# Minibinder recognition of an AbiV family protein

The target is an abortive infection protein of the AbiV family, from unclassified Methyloversatilis.

Target sequence: MPKTNKPSIALTSKLLRRYRDASIDNARELLYEAELLLKHNHYARAYYSSVAAIEEVGTSVQVFDALGRNVRDPDVANRVVLNLGDYARKVTAAVFPWLLIVPGRRDEVMPYISKMIKRQIPKLDAIHTELDGKGPQGPQINTPNYRVTLTDAEIWLGLAKDIYTHAEAYVLFAPTKIRTKAEDEVFAMKSAALAAVTSSPEFWEYYISCMKTGNATFEAAVADYVRAQTSGGSEVRNGYDDEEA

Starting binder sequence: MAEKELSDEEIKEAARIMAEFNDRIEEIKRKNGGKIDLEEANEAKDEALRKLMKLGNAKVIHMLFEFYAPATE

The two are predicted to dock like this:
Amino acid sequence: MPKTNKPSIALTSKLLRRYRDASIDNARELLYEAELLLKHNHYARAYYSSVAAIEEVGTSVQVFDALGRNVRDPDVANRVVLNLGDYARKVTAAVFPWLLIVPGRRDEVMPYISKMIKRQIPKLDAIHTELDGKGPQGPQINTPNYRVTLTDAEIWLGLAKDIYTHAEAYVLFAPTKIRTKAEDEVFAMKSAALAAVTSSPEFWEYYISCMKTGNATFEAAVADYVRAQTSGGSEVRNGYDDEEA
Amino acid sequence: MAEKELSDEEIKEAARIMAEFNDRIEEIKRKNGGKIDLEEANEAKDEALRKLMKLGNAKVIHMLFEFYAPATE
């Protein structure tokens, strides 16, 4: 689509702080409710509330990141809103604070995050009955409690609690990371333009070497790499790896 | 945040993992008419993440997550 003619949502720091707080508070409420539901053997509903809590955590983390961005720029604001509607990005954002602190638990967390992204148990299946015309013995009724086991509910509640605890500390107490104009331009960059940079093996060696000598973000590394290529006169070989396929 | 510093050998390994991940994403797009299949993309991300976690450096993990979102656009 061309750059939209639709009105962008007017984002302000005050609105974003309210959203950050409201979403993390709602995640806490959902976890409290999930615990009560699990205690009373409503495990399909406990599962639903646990997954919903993880999504609310993801929203809060994405909004926290946006506090450091120039959301007066329509391209930046539109990317923030787009990302808030993307389930995979929301789940990734939710686990990010945990991955910063507890590297030894990552093998436990990632299989469940992959399952969430694939929606192995869709949230609606934890809420609604369904007439299934394809049962092995003819039509049958699928219920939430048939689809969602106690073990599913316990695992997801535990995961959601761990995600929430690390994310709450992060969004409430970590310093806001202020992004530069160049970083925001990369954040709003279209996929094809970014792929031209990330196709270069030289870019990856550059970026990771920057991390050895300092604290480069991905966005800063892209911006610096492109600037260095323009200033140095070096040709960027963006299609190089594609020719080998 | 306290984290293990990467040796030169580990930097080259991380770069290889990221280049492989990028190549896998571009292949998925090429096979699907320029569109990303999120299931395949997530499998590629999980594989890259498992390899990067062996390095014990949280910054390379953050790098993968920062790249994953724009890579799958």
């Amino acid at each position: 689509m061309p750059k939209t003619n639709k009105p962008s949502i007017a984002l302000t720091s005050k609105l974003l702080r309210r959203y950050r707080d409201a979403s993390i508070d709602n995640a806490r409420e959902l976890l409290y409710e999930a615990e009560l539901l699990l205690k009373h053997n409503h495990y399909a509903r406990a599962y639903y509330s646990s997954v919903a809590a993880i999504e609310e955590v993801g929203t809060s983390v994405q909004v926290f990141d946006a506090l450091g961005r120039n959301v007066r720029d329509p391209d930046v604001a539109n990317r923030v809103v787009l990302n808030l509607g993307d389930y995979a990005r929301k789940v990734t954002a939710a686990v990010f604070p945990w991955l910063l602190i507890v590297p030894g638990r990552r093998d436990e967390v990632m299989p469940y995050i992959s399952k969430m992204i694939k929606r192995q148990i869709p949230k609606l299946d934890a809420i609604h009955t369904e007439l299934d015309g394809k049962g092995p013995q003819g039509p049958q009724i699928n219920t939430p409690n048939y689809r969602v086991t106690l073990t599913d509910a316990e695992i997801w509640l535990g995961l959601a609690k761990d995600i929430y605890t690390h994310a709450e500390a992060y969004v409430l107490f970590a310093p806001t990371k202020i992004r530069t104009k160049a970083e925001d331009e990369v954040f709003a960059m279209k996929s094809a333009a970014l792929a031209a940079v990330t196709s270069s093996p030289e870019f990856w060696e550059y970026y990771i070497s920057c991390m050895k000598t300092g604290n480069a973000t991905f966005e800063a590394a892209v911006a610096d790499y492109v600037r260095a290529q323009t200033s140095g006169g070096s040709e960027v070989r963006n299609g190089y790896d594609d020719e080998e396929a | 945040m306290a984290e293990k510093e990467l040796s030169d050998e580990e930097i080259k390994e991380a770069a290889r993992i990221m280049a492989e991940f990028n190549d896998r994403i571009e292949e998925i797009k090429r096979k699907n008419g320029g569109k990303i299949d999120l299931e395949e993309a997530n499998e590629a991300k999980d594989e890259a993440l498992r390899k990067l976690m062996k390095l014990g450096n949280a910054k390379v993990i953050h790098m993968l997550f920062e790249f994953y979102a724009p890579a799958t656009e």

All structures and binding outcomes here come from computation rather than experiment.

## The second and third helices

The first design makes the substitutions A58S+H62W+F67L in binder helix 3. Ala58 and His62 only graze target Arg106 and Phe96, respectively, while Phe67 lies against target Thr198, Trp204 and Phe218. With these substitutions, the binder is predicted to bind far more avidly, and this design becomes the incumbent.

The binder shifts: Ser58 hydrogen-bonds to target Arg106, Leu67 keeps target Thr198 and Trp204, and Trp62 settles among target Thr92, Val95, Phe96 and Leu99. Covering that largely nonpolar patch plausibly helps, although no substitution is tested alone.

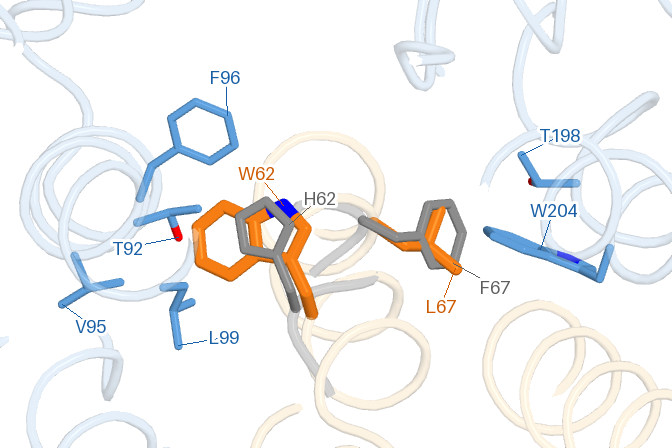
H62W+F67L near target Phe96, Leu99 and Trp204, with the old binder overlaid on the new pose, old side chains gray, new ones orange and target residues blue. Dashes in these pictures mark polar contacts in a single prediction; only those that persist from model to model count as bonds in the text.

K45R+D46E+E73L alters helix 2, where Lys45 and Asp46 hydrogen-bond to target Ser114, and terminal Glu73, which forms salt bridges with target Arg79 and Arg89. Relative to the incumbent, the combination is predicted to strongly disfavor complex formation. The pose shifts and Glu46 pairs with target Lys118, but Arg45 and Leu73 disengage. The lost polar contacts may outweigh the gain.

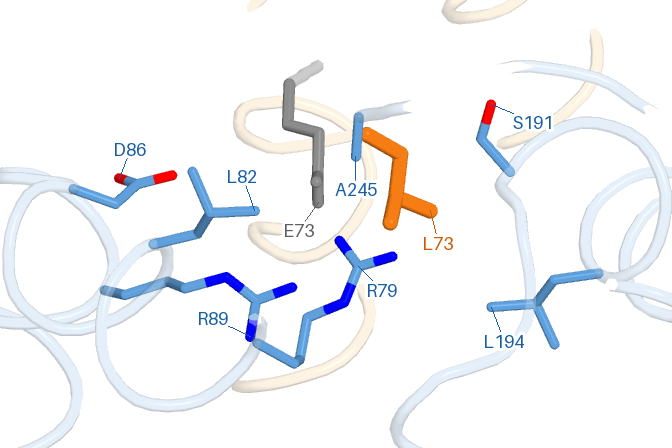
E73L beside target Arg79, Asp86 and Arg89.

G56Q replaces a glycine in the loop before helix 3 that has no lasting target contact. Modelled binding strength seems far lower than for the incumbent. Gln56 finds no partner either, and contacts elsewhere disappear, including binder Met53 with target Asp107. Glycine may permit a turn that positions the helices.

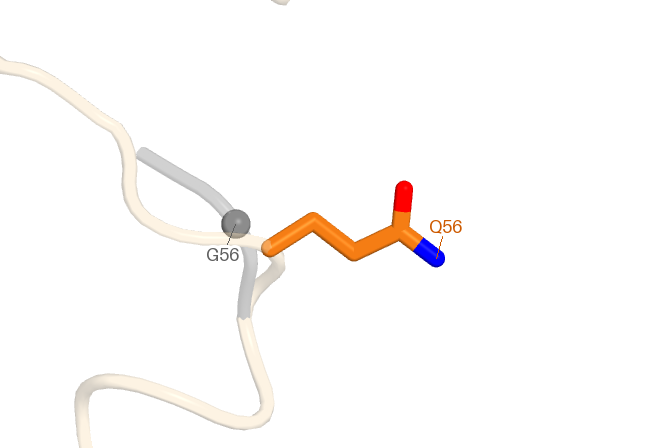
G56Q, with the old binder overlaid on the new pose and no target residue near enough to draw.

## The first and third helices

N22S shortens a helix 1 residue that hydrogen-bonds to target Thr198 and touches Ser199. As long as N22S is included, the binder is expected to outbind the incumbent, and the substitution is kept. Ser22 hydrogen-bonds to both target residues, and binder Ala19 now meets target Ser199. The smaller polar side chain probably lets the helix sit more snugly.

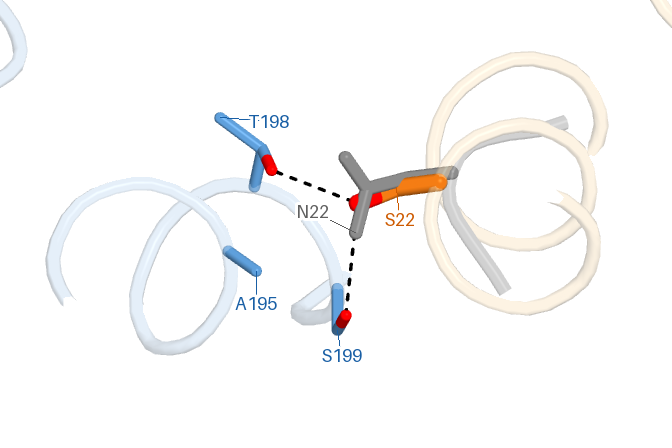
N22S beside target Ala195, Thr198 and Ser199.

K59F changes a helix 3 lysine resting against target Met211. The variant's computed affinity decreases. Phe59 retains that contact and reaches target Arg106, but binder Phe65 and Ala69 lose target Ile113 and Ala88, respectively. The ring may disturb the seating of the helix.

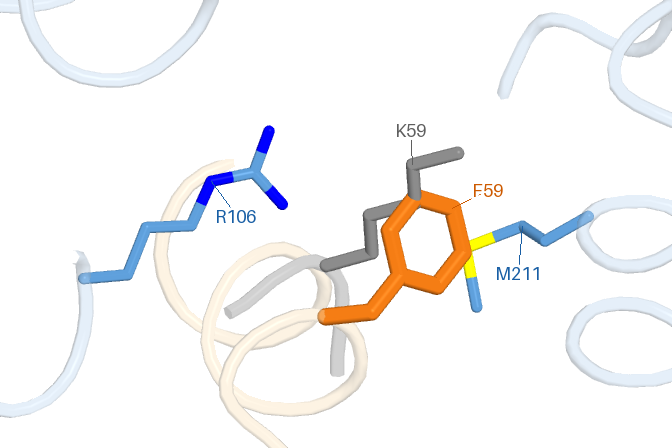
K59F with target Arg106 and Met211.

## Around the binder's C terminus

E26D+Y68F+E73K affects Glu26 in helix 1, against target Ala195; Tyr68 in helix 3, against target Ala88 and Ile117; and the arginine-paired Glu73. With these changes, the modelled binder may well bind less avidly. Asp26 recedes, Phe68 keeps only target Ile117, and Lys73 touches target Arg89 without the salt bridges. Charge reversal is a plausible cause, though it is not isolated.

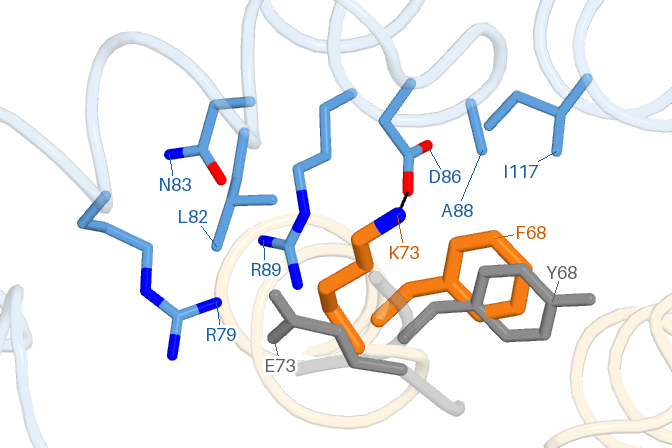
Y68F+E73K with target Arg79, Ala88, Arg89 and Ile117.

A69P replaces a helix 3 alanine touching target Ala88 and Arg89. Relative to the incumbent, it seems to leave predicted complex formation about the same, and is not kept. Pro69 adds contact with target Thr92 and a backbone hydrogen bond to Arg89, while binder Glu73 loses its salt bridge to target Arg79. Gains and losses may cancel.

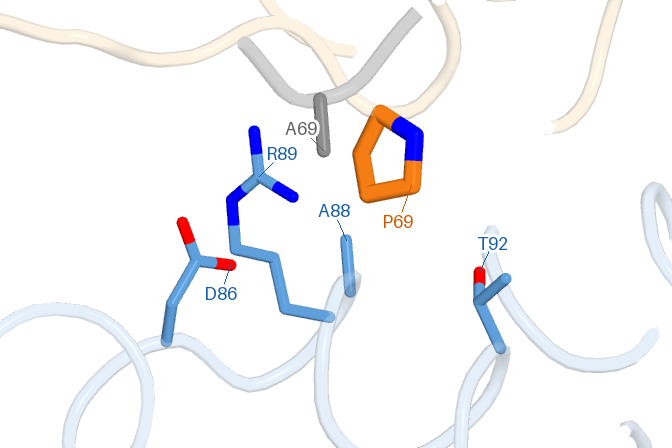
A69P beside target Ala88, Arg89 and Thr92.

E43A+P70I replaces Glu43 in helix 2, which lacks a stable partner, and Pro70 in helix 3, which touches target Arg89. Predicted binding strength seems higher than for the incumbent, and both substitutions carry forward. Ala43 stays unengaged, while Ile70 lies against target Ser191 and Phe218. Nonpolar contact with that ring may help, as may alanine's preference for helices.

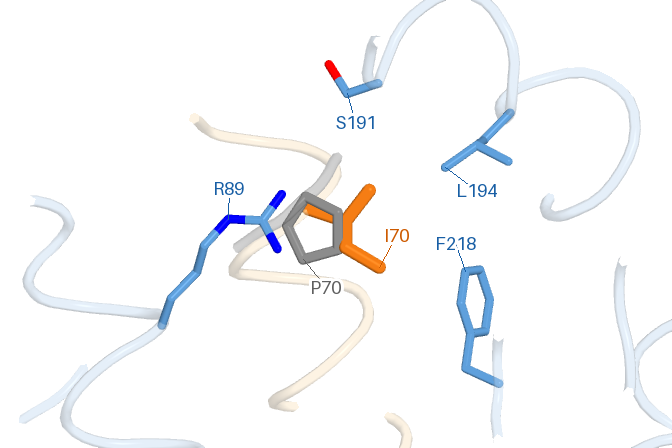
P70I among target Arg89, Ser191, Leu194 and Phe218.

L38G+E73Q changes Leu38 in helix 2, against target Arg119, and Glu73, which pairs with target Arg79 and Arg89 but lies near the like-charged Asp86. With this pair included, the binder is expected to track the incumbent closely, so the incumbent stays. Gly38 loses contact, while Gln73 hydrogen-bonds to target Arg79, Asn83 and Asp86. Hydrogen bonding and relief of repulsion may compensate for the salt bridges.

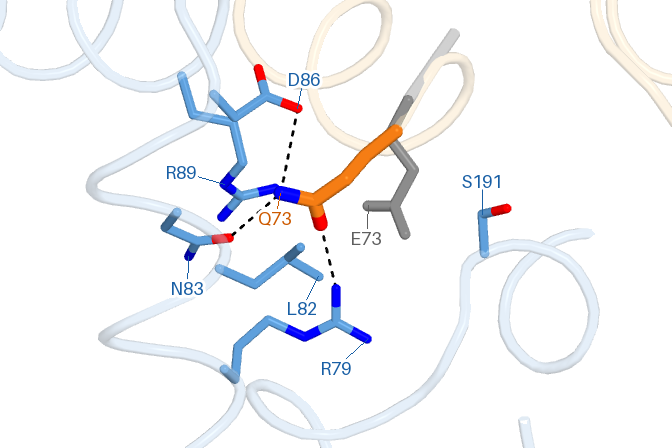
E73Q with target Arg79, Asn83, Asp86 and Arg89.

## The middle of the first helix

A15I+A19R enlarges Ala15, which touches target Trp204 and Glu205, and Ala19, which touches target Ser199 and Pro201. The variant's predicted affinity drops sharply. Ile15 trades target Trp204 for Ile208, Arg19 keeps only target Pro201, and binder Ser22 loses its hydrogen bonds to target Thr198. Extra bulk probably displaces the helix.

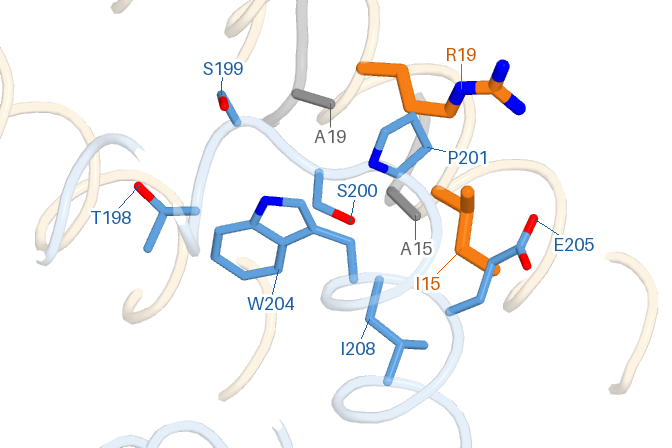
A15I+A19R with target Ser199, Pro201, Trp204, Glu205 and Ile208.

A19R+G56D replaces the same Ala19 along with Gly56, which now brushes target Arg106. With both changes, the modelled binder may well bind far less avidly. Arg19 forms a salt bridge with target Glu205, as does Asp56 with target Arg106, yet binder Ser22 loses a hydrogen bond to target Thr198. Charge pairing apparently cannot offset crowding at position 19, loss of the loop glycine, or both.

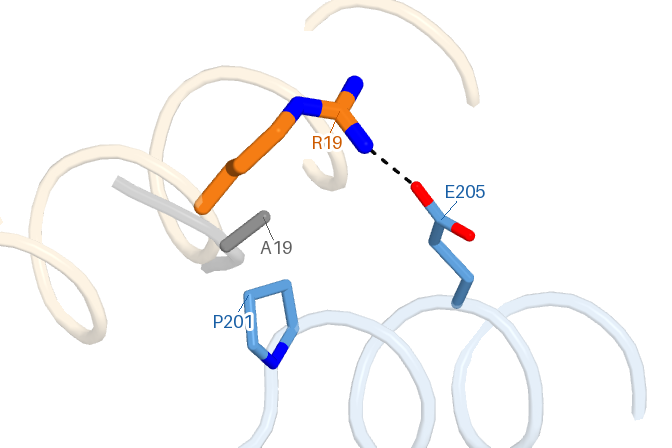
A19R near target Pro201 and Glu205, with the old binder overlaid on the new pose.

L6I+A19L+I70K changes Ala19 again, together with loop residue Leu6, which skims target Ile208 and Lys212, and Ile70, against target Ser191 and Phe218. Relative to the incumbent, the set is computed to strongly disfavor complex formation. Ile6 stays peripheral, Leu19 adds target Trp204, and Lys70 brings positive charge near target Arg79 and Arg89. Repulsion may contribute, but binder Ser22 loses hydrogen bonds in every design that enlarges Ala19, which also suggests crowding.

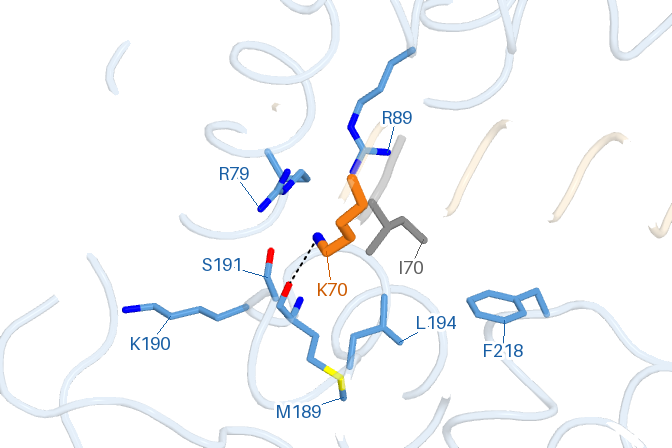
I70K among target Arg79, Arg89, Met189 and Leu194.

## Aromatic contacts and their polar neighbors

D46Y+I70W replaces Asp46, now paired with target Lys118, and Ile70, beside target Ser191 and Phe218. Computed binding strength seems far lower than for the incumbent. Tyr46 forfeits the salt bridge and merely grazes target Ile117, while Trp70 meets target Arg89, Phe187, Leu194 and Phe218. Binder Asn42 and Lys45 also lose contacts, so loosening of helix 2 may outweigh the broader aromatic contact.

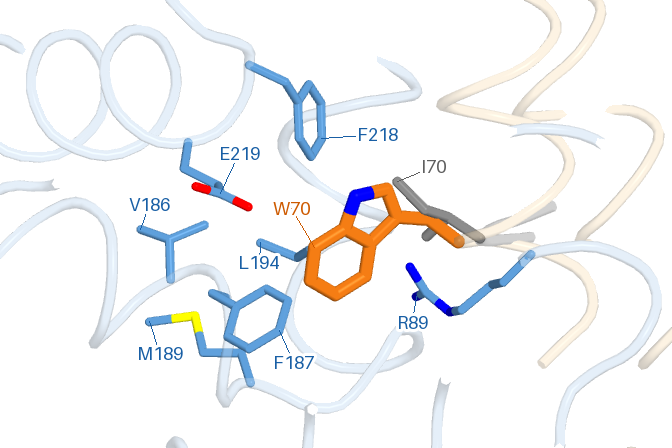
I70W among target Arg89, Phe187, Leu194 and Phe218.

S22A+L67R removes the hydroxyl bonded to target Thr198 and Ser199 and replaces the leucine against target Thr198 and Trp204. As long as both are included, the binder is expected to underperform the incumbent. Ala22 makes only faint contact, and Arg67 retains just target Trp204. Lost hydrogen bonding and a charge in a nonpolar site could each be responsible.

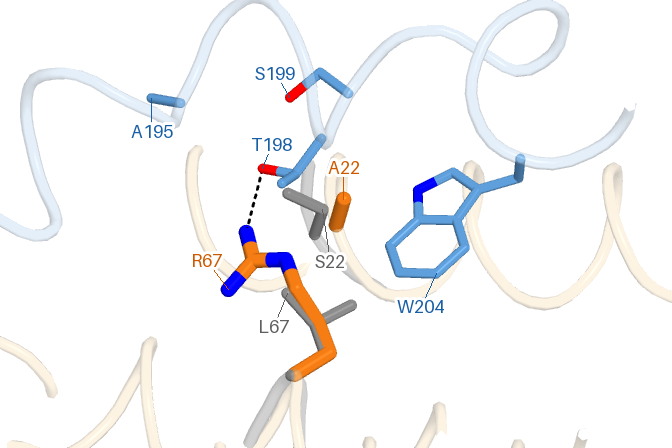
S22A+L67R with target Thr198, Ser199 and Trp204.

F65W enlarges a helix 3 ring lying against target Met110, Ile113, Ser114 and Ile117. Predicted affinity is roughly maintained, and the substitution is not kept. Trp65 adds target Val95 and a hydrogen bond to Ser114, but binder Lys45 loses a hydrogen bond to that serine and binder Asp46 loses its salt bridge. The exchange appears even.

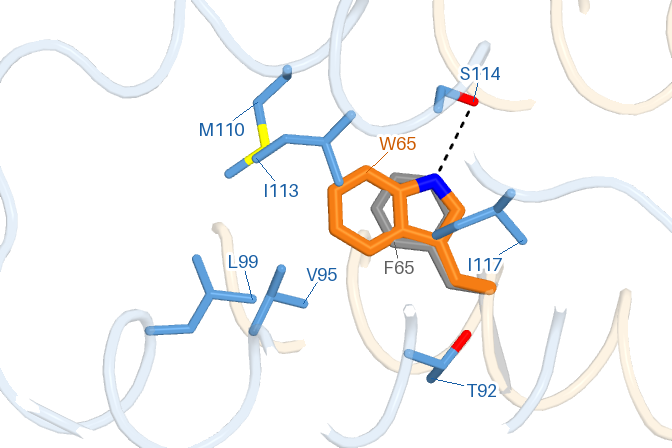
F65W among target Val95, Met110, Ile113, Ser114 and Ile117.

## The whole interface

The best design carries N22S+E43A+A58S+H62W+F67L+P70I. Its interface is modelled with confidence, and it is predicted to bind far better than the starting binder.

Final sequence: MAEKELSDEEIKEAARIMAEFSDRIEEIKRKNGGKIDLEEANAAKDEALRKLMKLGNSKVIWMLFELYAIATE

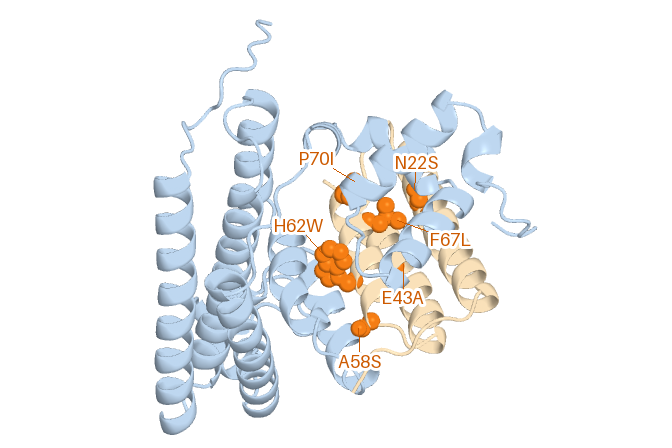
The final complex, with the target pale blue, the binder pale orange and side chains that differ from the start as orange spheres.

The predictions favor a nonpolar face on binder helix 3: Trp62 against target Phe96 and Leu99, an aromatic residue at 65 against target Met110 and Ile113, Leu67 against target Trp204, and Ile70 against target Phe218. On helix 1 they favor small residues, with alanines at 15 and 19 and a serine at 22 bonding to target Thr198 and Ser199. That serine is the only gain traced to a single substitution.

Around this core, the favored designs keep Gly56 in the loop, Lys45 and Asp46 facing target Ser114 and Lys118, and glutamate or glutamine at 73. They argue against phenylalanine at 59 and, on evidence from combined substitutions, against bulk at 19, lysine or tryptophan at 70, and positive charge at 67 or 73. New contacts tend to bring no predicted benefit when they come at the cost of the polar contacts that seat the helices.